Student: The target is the ribonuclease VapC from Gammaproteobacteria, and the binder, an 82-residue minibinder, covers a surface made mostly of target helices. Here are the two chains.
Target sequence: MNYLLDTNIISAILKQNHQVLIKVRLAQRLGKKIFMSSITYYEIKRGLLVSQASQKLDLFNQLLIDCEIIGIDSERVLDKAATIYAHLKRQGELLPDADILIAATAQSHHLILVTDDSHFNRIGELRLENWIRK
Starting binder sequence: QKKLSKKELKEGKKQLREIFKELKELKKEYIRKGADDPELFELINLDIRIAAAYIESDNLTQREVDMTKRSHKVIRDAVAAQ

Predicted complex (target, then binder):
């Protein structure tokens, strides 16, 4: 299985968290591919530009060499996202649109979503890992 | 993937031979410190085997060299933090 890294995991990479960095390198050495959503790209990039964090921007550009960006504009991803939205809305457990789109991207591409956000547990049939907390 | 000239291939393999030697020293340091990080230990052992294979490869790419250099840095920093 390949991985989709969400915003808090990418942030940990840019902060040079040893545990997350080891997991990234081990996954790559085992032949796994690492992805991020275009939403995650946007969230990271806007934060780096606001803070003018040139060192972290260099690290992010290095990560992008080996970490492919997946867009959200395919009909398959959008249909999945709409289905998740409708289910969570009926259950009174709605998540932000960004999280729903990230989850839909992981489901549509058969990826493990790597996140520290426990809110994703509300979405059934989503494969989750947390590389920050063991 | 970026193809290497003969000269670049020779330089890449030289760097990998140095990394291979340093990884073996980092493995000894890990053991001497009594470290208990199974994923780090797996990465060290895997990178030793991969570096050895890349040194002998006729098809080594710049991406493979760069990935090995980045992984070596992660290992070095993690072992130092033990």
């Amino acid at each position: 299985m390949n991985y989709l890294l969400d915003t808090n995991i990418i942030s940990a990479i840019l902060k040079q968290n040893h545990q997350v960095l080891i997991k990234v390198r081990l996954a790559q050495r085992l032949g796994k591919k690492i992805f991020m959503s275009s939403i995650t790209y946007y969230e990271i990039k806007r934060g780096l530009l606001v803070s003018q964090a040139s060192q972290k921007l260099d690290l992010f550009n290095q990560l992008l060499i080996d970490c492919e960006i997946i867009g959200i504009d395919s009909e398959r991803v959008l249909d999945k996202a709409a289905t998740i939205y409708a289910h969570l809305k009926r259950q009174g457990e709605l998540l932000p649109d960004a999280d729903i789109l990230i989850a839909a991207t992981a489901q549509s591409h058969h990826l493990i979503l790597v996140t520290d956000d426990s809110h994703f547990n509300r979405i059934g049939e989503l494969r989750l890992e947390n590389w920050i907390r063991k | 993937q970026k193809k290497l000239s003969k000269k670049e291939l020779k330089e890449g393999k030289k760097q990998l031979r140095e990394i291979f030697k340093e990884l073996k020293e980092l493995k000894k340091e890990y053991i001497r410190k009594g470290a208990d990080d199974p994923e780090l230990f797996e990465l060290i052992n895997l990178d030793i085997r991969i570096a050895a294979a890349y040194i002998e490869s006729d098809n080594l790419t710049q991406r493979e060299v760069d990935m090995t250099k980045r992984s070596h840095k992660v290992i070095r920093d993690a072992v130092a933090a033990q």
What does that surface look like?

Tutor: It mixes greasy and charged side chains. The target offers L21, I22, L26 and L30 as apolar ground, ringed by positive K23, R25 and R29, with H18 and Q19 at one end and negative D66 at the other. Two binder helices lie on it. From helix 2, the binder's L40, L43, L46 and I50 supply apolar contact, while E39 pairs with the target's K23 and D47 with its R29. From helix 3, R63 and R70 pair with the target's D66, T68 hydrogen-bonds to its R29, and V74 and A78 rest against its I22. The structures and the effects on binding alike are computed, and no experiment has tested them.

Student: Round 1 is S71E. S71 sits on the binder's helix 3, only lightly touching the target's R25 and R29. What does the edit do?

Tutor: It is predicted to weaken binding greatly, so the start remains the best design so far. E71 does form a salt bridge with the target's R25, but elsewhere L46 loses its contact with R29, T68 its hydrogen bond to R29, and R70 its salt bridge with D66. Perhaps the long acidic side chain gains one partner at its neighbors' expense.

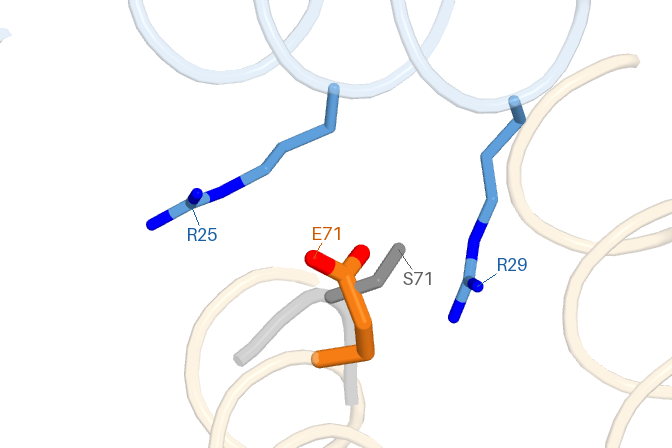
Close-up of S71E beside the target's R25 and R29, with the old side chain in gray, the new one in orange and the target's residues in blue. In every panel, a dashed line is a polar contact in that particular model; the text goes by what most predictions agree on, which may be fewer bonds.

Student: Round 2 joins E42K + L43Y + R70N. In the start, E42 lies against the target's L26, L43 against I22, R25 and L26, and R70 pairs with D66.

Tutor: The trio is a much poorer predicted binder, and it is not carried forward. The model can't place the altered binder with confidence, so there are no new contacts to read. One plausible factor is that asparagine has no charge to offer the target's D66, but the three edits can't be separated.

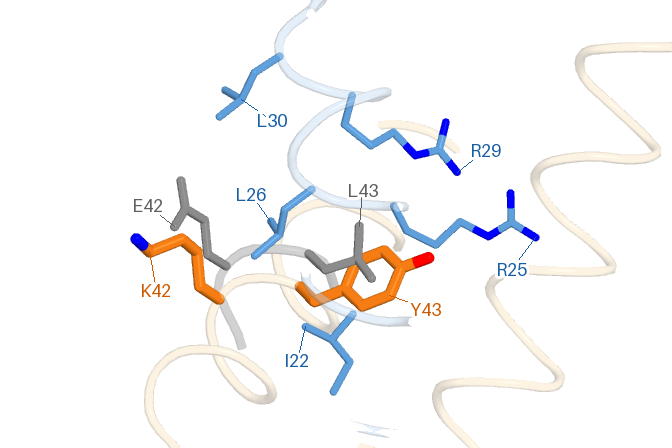
Close-up of E42K and L43Y near the target's I22, R25, L26, R29 and L30.

Student: Round 3 is E39R + R63S + M67A + A78L. That touches the salt bridges to the target's K23 and D66, a methionine near R29, and the alanine on I22.

Tutor: The set underperforms in silico by a wide margin, and the start stays in place. Again the placement is uncertain. R39 would put a positive charge where E39 had paired with the target's positive K23, which may hurt, though the other three edits could matter as much.

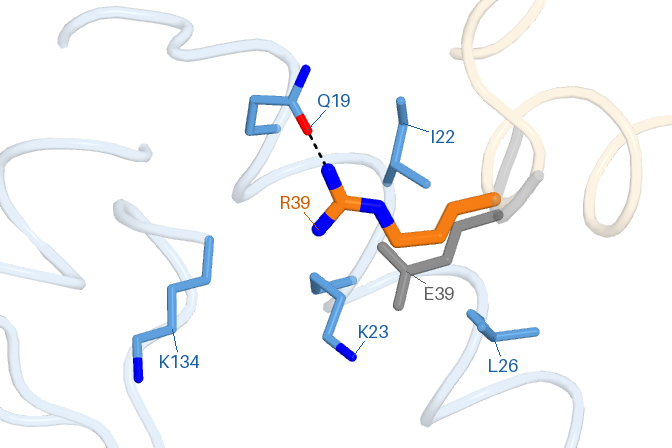
Close-up of E39R near the target's Q19, I22, K23, L26 and K134.

Student: Round 4 returns to the serine on helix 3, with S71D. How does this acid fare beside the target's R25 and R29?

Tutor: It outperforms the start in silico, so D71 is carried forward. Where S71 made only slight contact, D71 rests against R25 and forms salt bridges with both R25 and R29. Its negative charge suits two arginines, and being shorter than glutamate it may fit here without disturbing its neighbors.

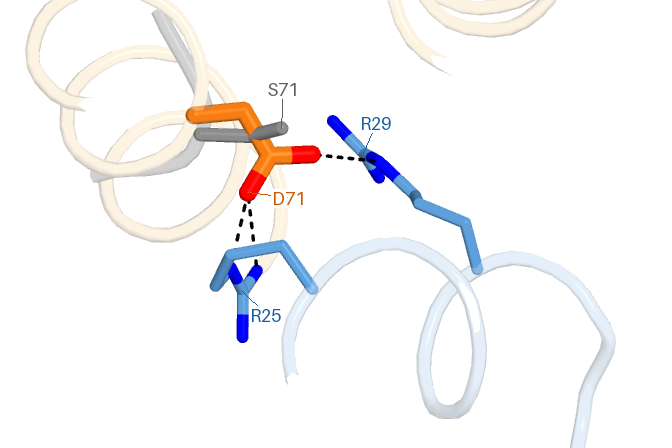
Close-up of S71D beside the target's R25 and R29.

Student: Round 5 combines P38E + E39D + D47E, all on helix 2. P38 has no steady contact with the target; the other two are acids facing K23 and R29.

Tutor: This is a better predicted binder, and all three edits join the best design so far. The contacts don't explain why: D39 keeps the salt bridge with the target's K23 but loses touch with L26, E47 keeps the one with R29, and E38 still has no steady contact. What they do show is that either acid can serve at 39 and at 47.

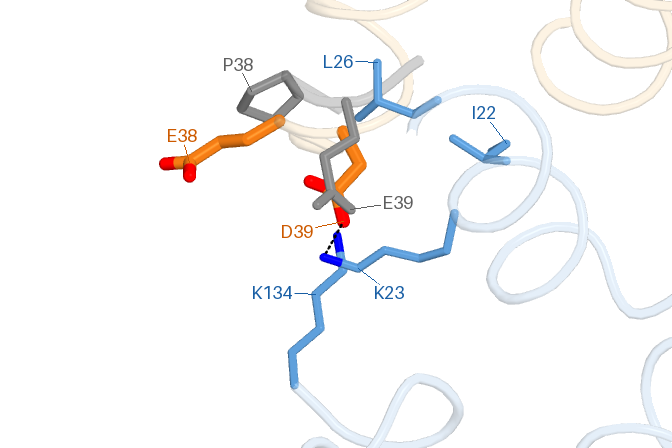
Close-up of P38E and E39D near the target's I22, K23, L26 and K134.

Student: Round 6 is E42L + E47I + A78S. It swaps two acids for greasy residues and adds a small polar one near the target's H18 and I22.

Tutor: It is predicted to bind about as well as the best design so far, which therefore stands. L42 still lies against the target's L26, and S78 keeps A78's contacts. I47 gives up the salt bridge with R29 but still rests against it. Since D71 also pairs with R29, losing one acid there may be affordable.

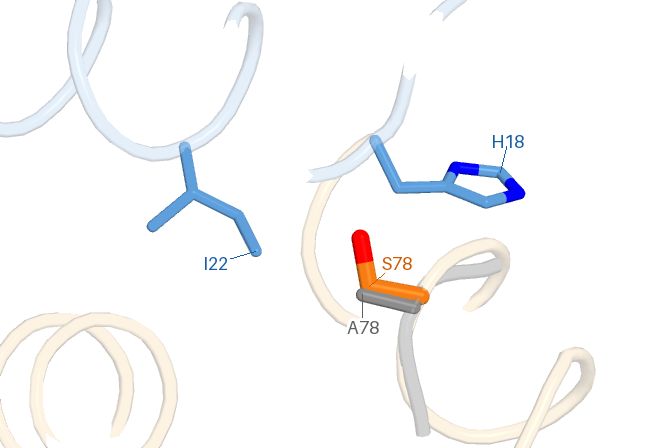
Close-up of A78S beside the target's H18 and I22.

Student: Round 7 tests E42L alone, against the target's L26.

Tutor: No real change is predicted, and the edit is not adopted. Both side chains touch L26. Leucine matches an apolar neighbor, but the long carbon chain of glutamate seems to serve about as well.

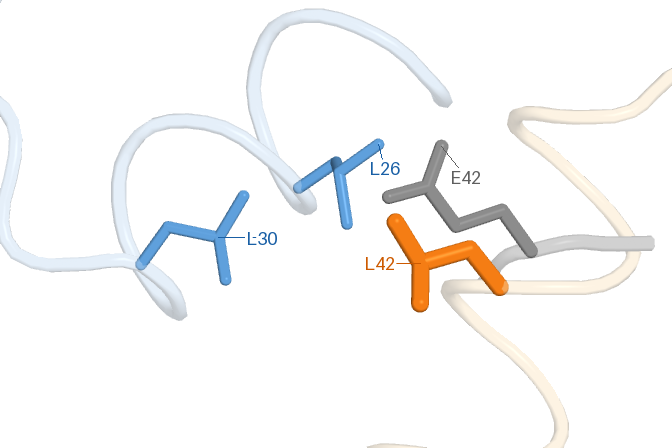
Close-up of E42L near the target's L26 and L30.

Student: Round 8 is A78K, on helix 3, where the alanine sits on the target's H18 and I22.

Tutor: The edit is predicted to weaken binding severely, and A78 stays. The model no longer gives a trustworthy placement. A long, charged side chain is probably a poor match for a spot where a small one lay against apolar I22.

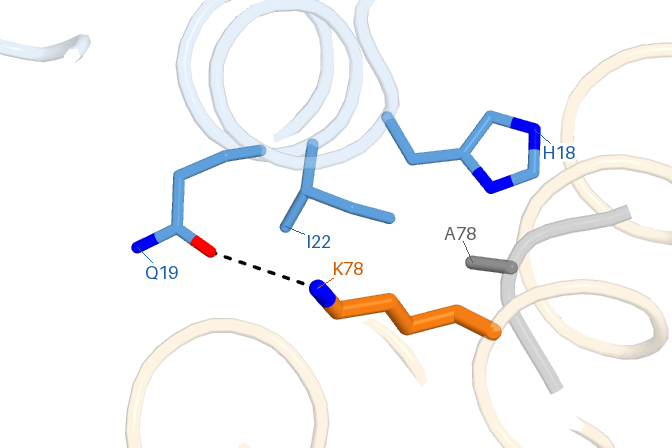
Close-up of A78K near the target's H18, Q19 and I22.

Student: Round 9 puts T68N + D71E + A78E together on helix 3. T68 and D71 both engage the target's R29, and D71 also holds R25.

Tutor: Together they make a much poorer predicted binder, so none is kept. The placement is uncertain here too. D71E may contribute, since glutamate also did badly at 71 in the starting background, but this round can't divide the blame.

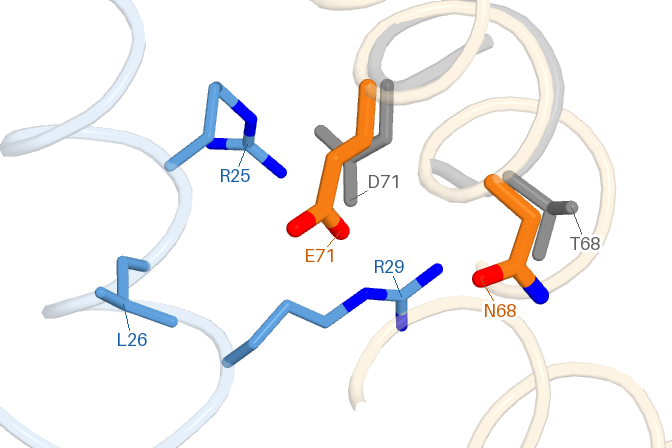
Close-up of T68N and D71E near the target's R25, L26 and R29, with the variant laid onto the earlier design's pose.

Student: Round 10 isolates A78E. Does a negative charge fare differently from lysine there?

Tutor: No, it also underperforms badly in silico, and A78 remains. This time the modeled contacts with the target's H18 and I22 persist, so they don't reveal the loss. As lysine and glutamate both fail, the likelier problem is a bulky charge against apolar I22, whatever its sign.

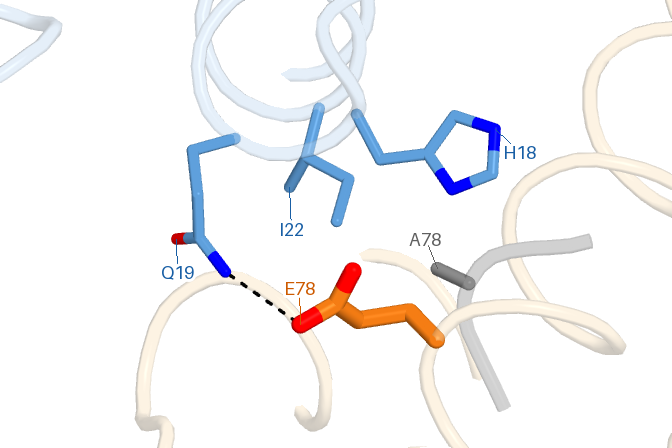
Close-up of A78E near the target's H18, Q19 and I22.

Student: Round 11 is M67Q. M67, on helix 3, lies against the target's R29.

Tutor: Binding is predicted to weaken greatly, and M67 stays. Q67 makes only glancing contact with the target's R25, R29 and D66, while R70 and V74 both lose their contact with R25. Polar glutamine probably can't replace methionine's greasy bulk.

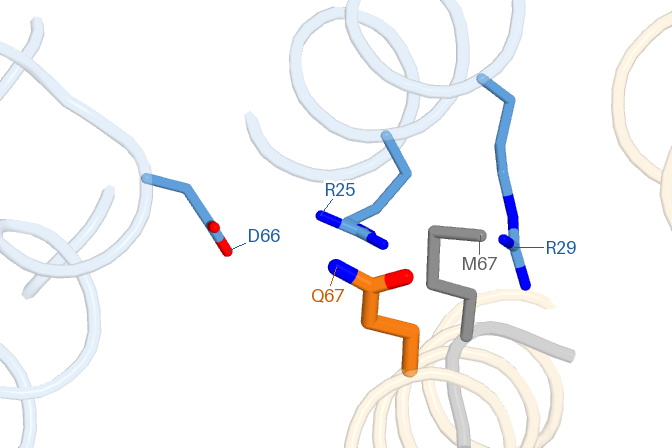
Close-up of M67Q near the target's R25, R29 and D66.

Student: Round 12 is F20K + D37N + E42L + E56K. F20 and E56 have no steady contact with the target; D37, in the loop before helix 2, just grazes I22 and K134.

Tutor: The combination outperforms the best design so far and replaces it. N37 hydrogen-bonds to the target's Q19, as D39 now does, and A81 comes to rest on H18. L42 keeps its place on L26. E42L alone made no real difference earlier, so the gain probably needs something else in the set, perhaps the new polar contacts at Q19. Which edit matters is unresolved, as K20 and K56 still lack steady contact.

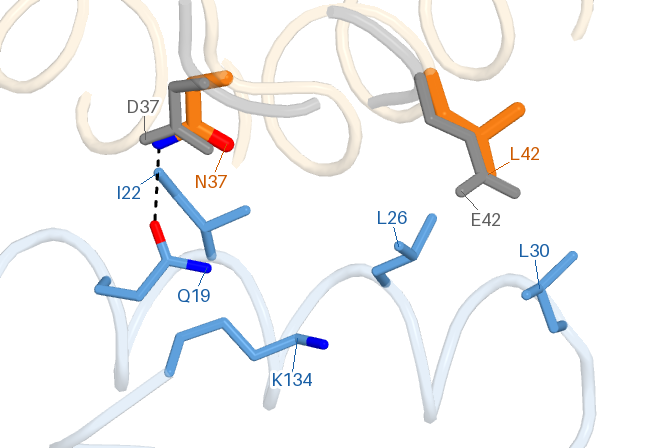
Close-up of D37N and E42L near the target's Q19, I22, L26, L30 and K134.

Student: Round 13 is V74E. V74 lies between the target's L21, I22 and R25.

Tutor: It comes out level with the best design so far, so V74 is retained. E74 loses the contact with I22 but gains a salt bridge with R25, and D39's hydrogen bond to Q19 disappears. The new charge pairing may roughly offset those losses.

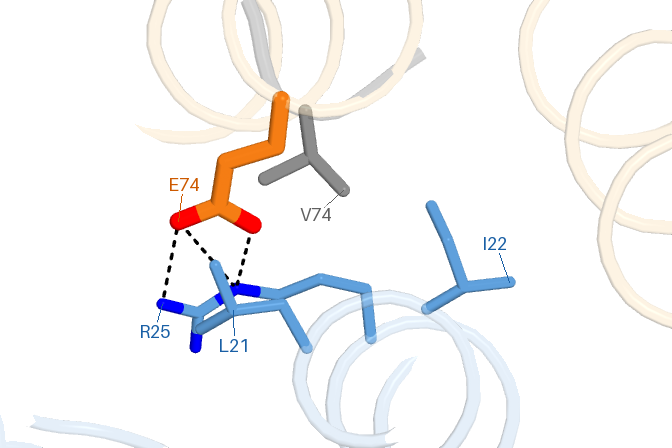
Close-up of V74E near the target's L21, I22 and R25.

Student: Round 14 is L46K, on helix 2, where the leucine covers the target's R29 and L30.

Tutor: It is a far poorer predicted binder, and L46 stays. K46 has no steady contact with the target, T68 loses its hydrogen bond to R29, and V74 lets go of I22 and R25. Lysine brings a positive charge towards positive R29 and gives up a greasy partner for L30, which likely explains part of the drop.

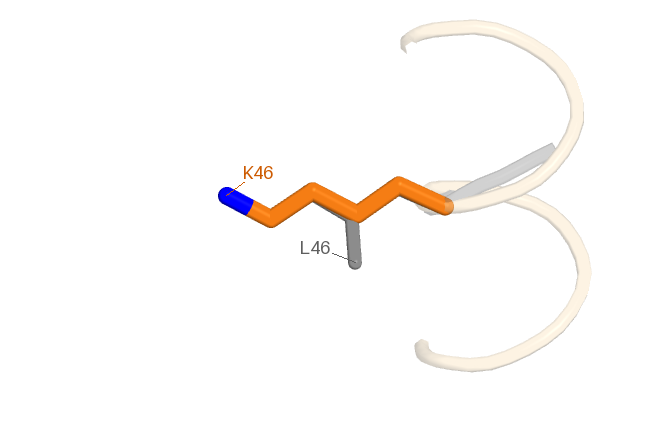
Close-up of L46K with the old binder laid onto the new pose; no target residue is close enough to be drawn.

Student: Round 15 is D39P + L43A + D77P. D39 holds the target's K23 and Q19, L43 covers I22, R25 and L26, and D77 lies near H18.

Tutor: The trio is predicted to weaken binding sharply, and nothing is carried over. No reliable placement emerges. Proline can't supply the charge that paired with K23, and alanine offers far less apolar surface than leucine; either could contribute, but neither is tested alone.

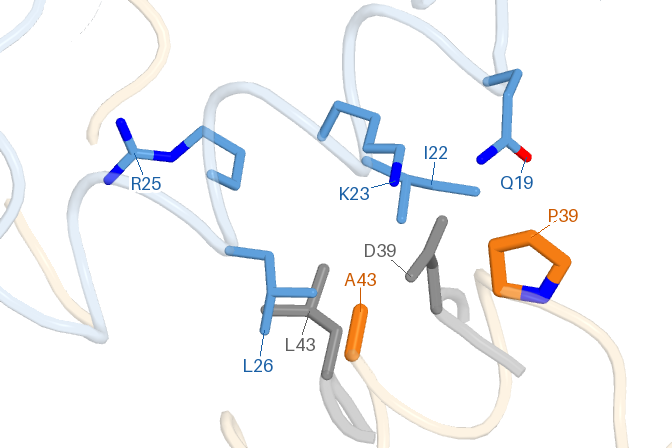
Close-up of D39P and L43A near the target's Q19, I22, K23, R25 and L26, with the variant laid onto the earlier design's pose.

Student: Round 16 is R63A, which removes the arginine paired with the target's D66.

Tutor: Predicted binding hardly moves, so R63 is left as it was. A63 has no steady contact with the target. R70 also pairs with D66, which may be why this salt bridge can be spared.

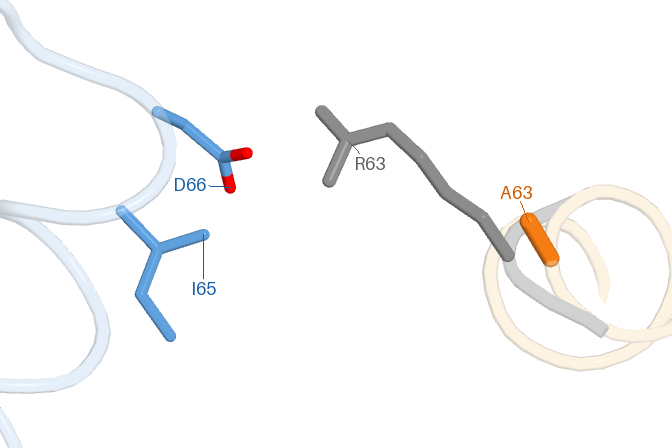
Close-up of R63A near the target's I65 and D66.

Student: Round 17 is E47P + R63K + D71A + A78V. E47 and D71 are the two acids facing the target's R29.

Tutor: The set underperforms in silico by a large margin and is rejected. The binder's placement is again unsure. Removing both acids leaves R29 without either charged partner, a plausible cause, though the edits remain entangled.

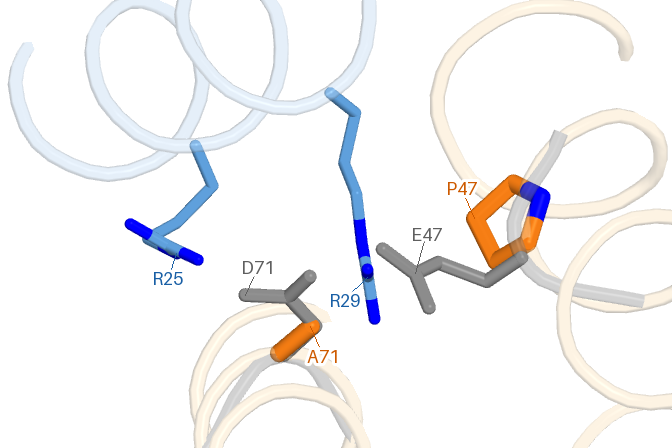
Close-up of E47P and D71A near the target's R25 and R29, with the variant laid onto the earlier design's pose.

Student: So which design finishes on top?

Tutor: The one from round 12, predicted to bind far better than the start. It carries F20K, D37N, P38E, E39D, E42L, D47E, E56K and S71D.
Final binder sequence: QKKLSKKELKEGKKQLREIKKELKELKKEYIRKGADNEDLFLLINLEIRIAAAYIKSDNLTQREVDMTKRDHKVIRDAVAAQ

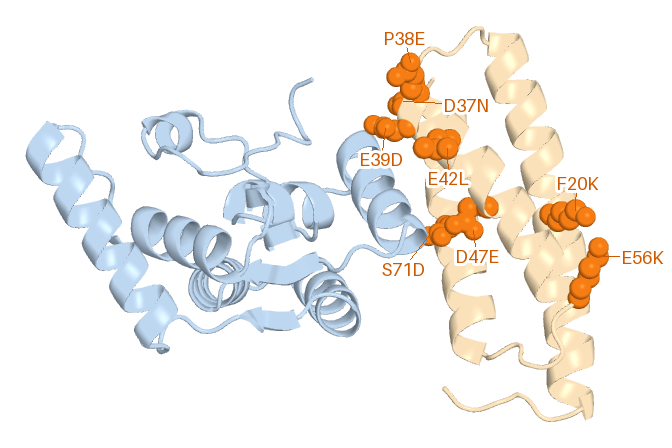
The whole final complex, with the target in pale blue, the binder in pale orange and the side chains that differ from the start as orange spheres.

Student: What does this target want from a binder?

Tutor: The predictions favor a greasy core flanked by acids. L46 should stay apolar over the target's R29 and L30, since lysine there costs a lot. M67 also matters, as glutamine is a poor stand-in. L43 covers I22, R25 and L26, but it changed only in failing groups, so its own weight is unproven. Position 42 accepts leucine or glutamate against L26.

For the positive residues, aspartate at 71 is the clearest single gain, pairing with R25 and R29, whereas glutamate there did badly in the starting design. An acid suits 39, facing K23, and 47, facing R29, though isoleucine at 47 was tolerated within a group. N37 may help through Q19, but it arrived with other edits.

Position 78 should stay small: alanine works, serine was tolerated in a group, and lysine and glutamate are both predicted to be costly. There is freedom at 74, where valine and glutamate come out level, and at 63, where the salt bridge to D66 seems dispensable while R70 is present. Above all, avoid a bulky charge against I22 and a positive one beside R29.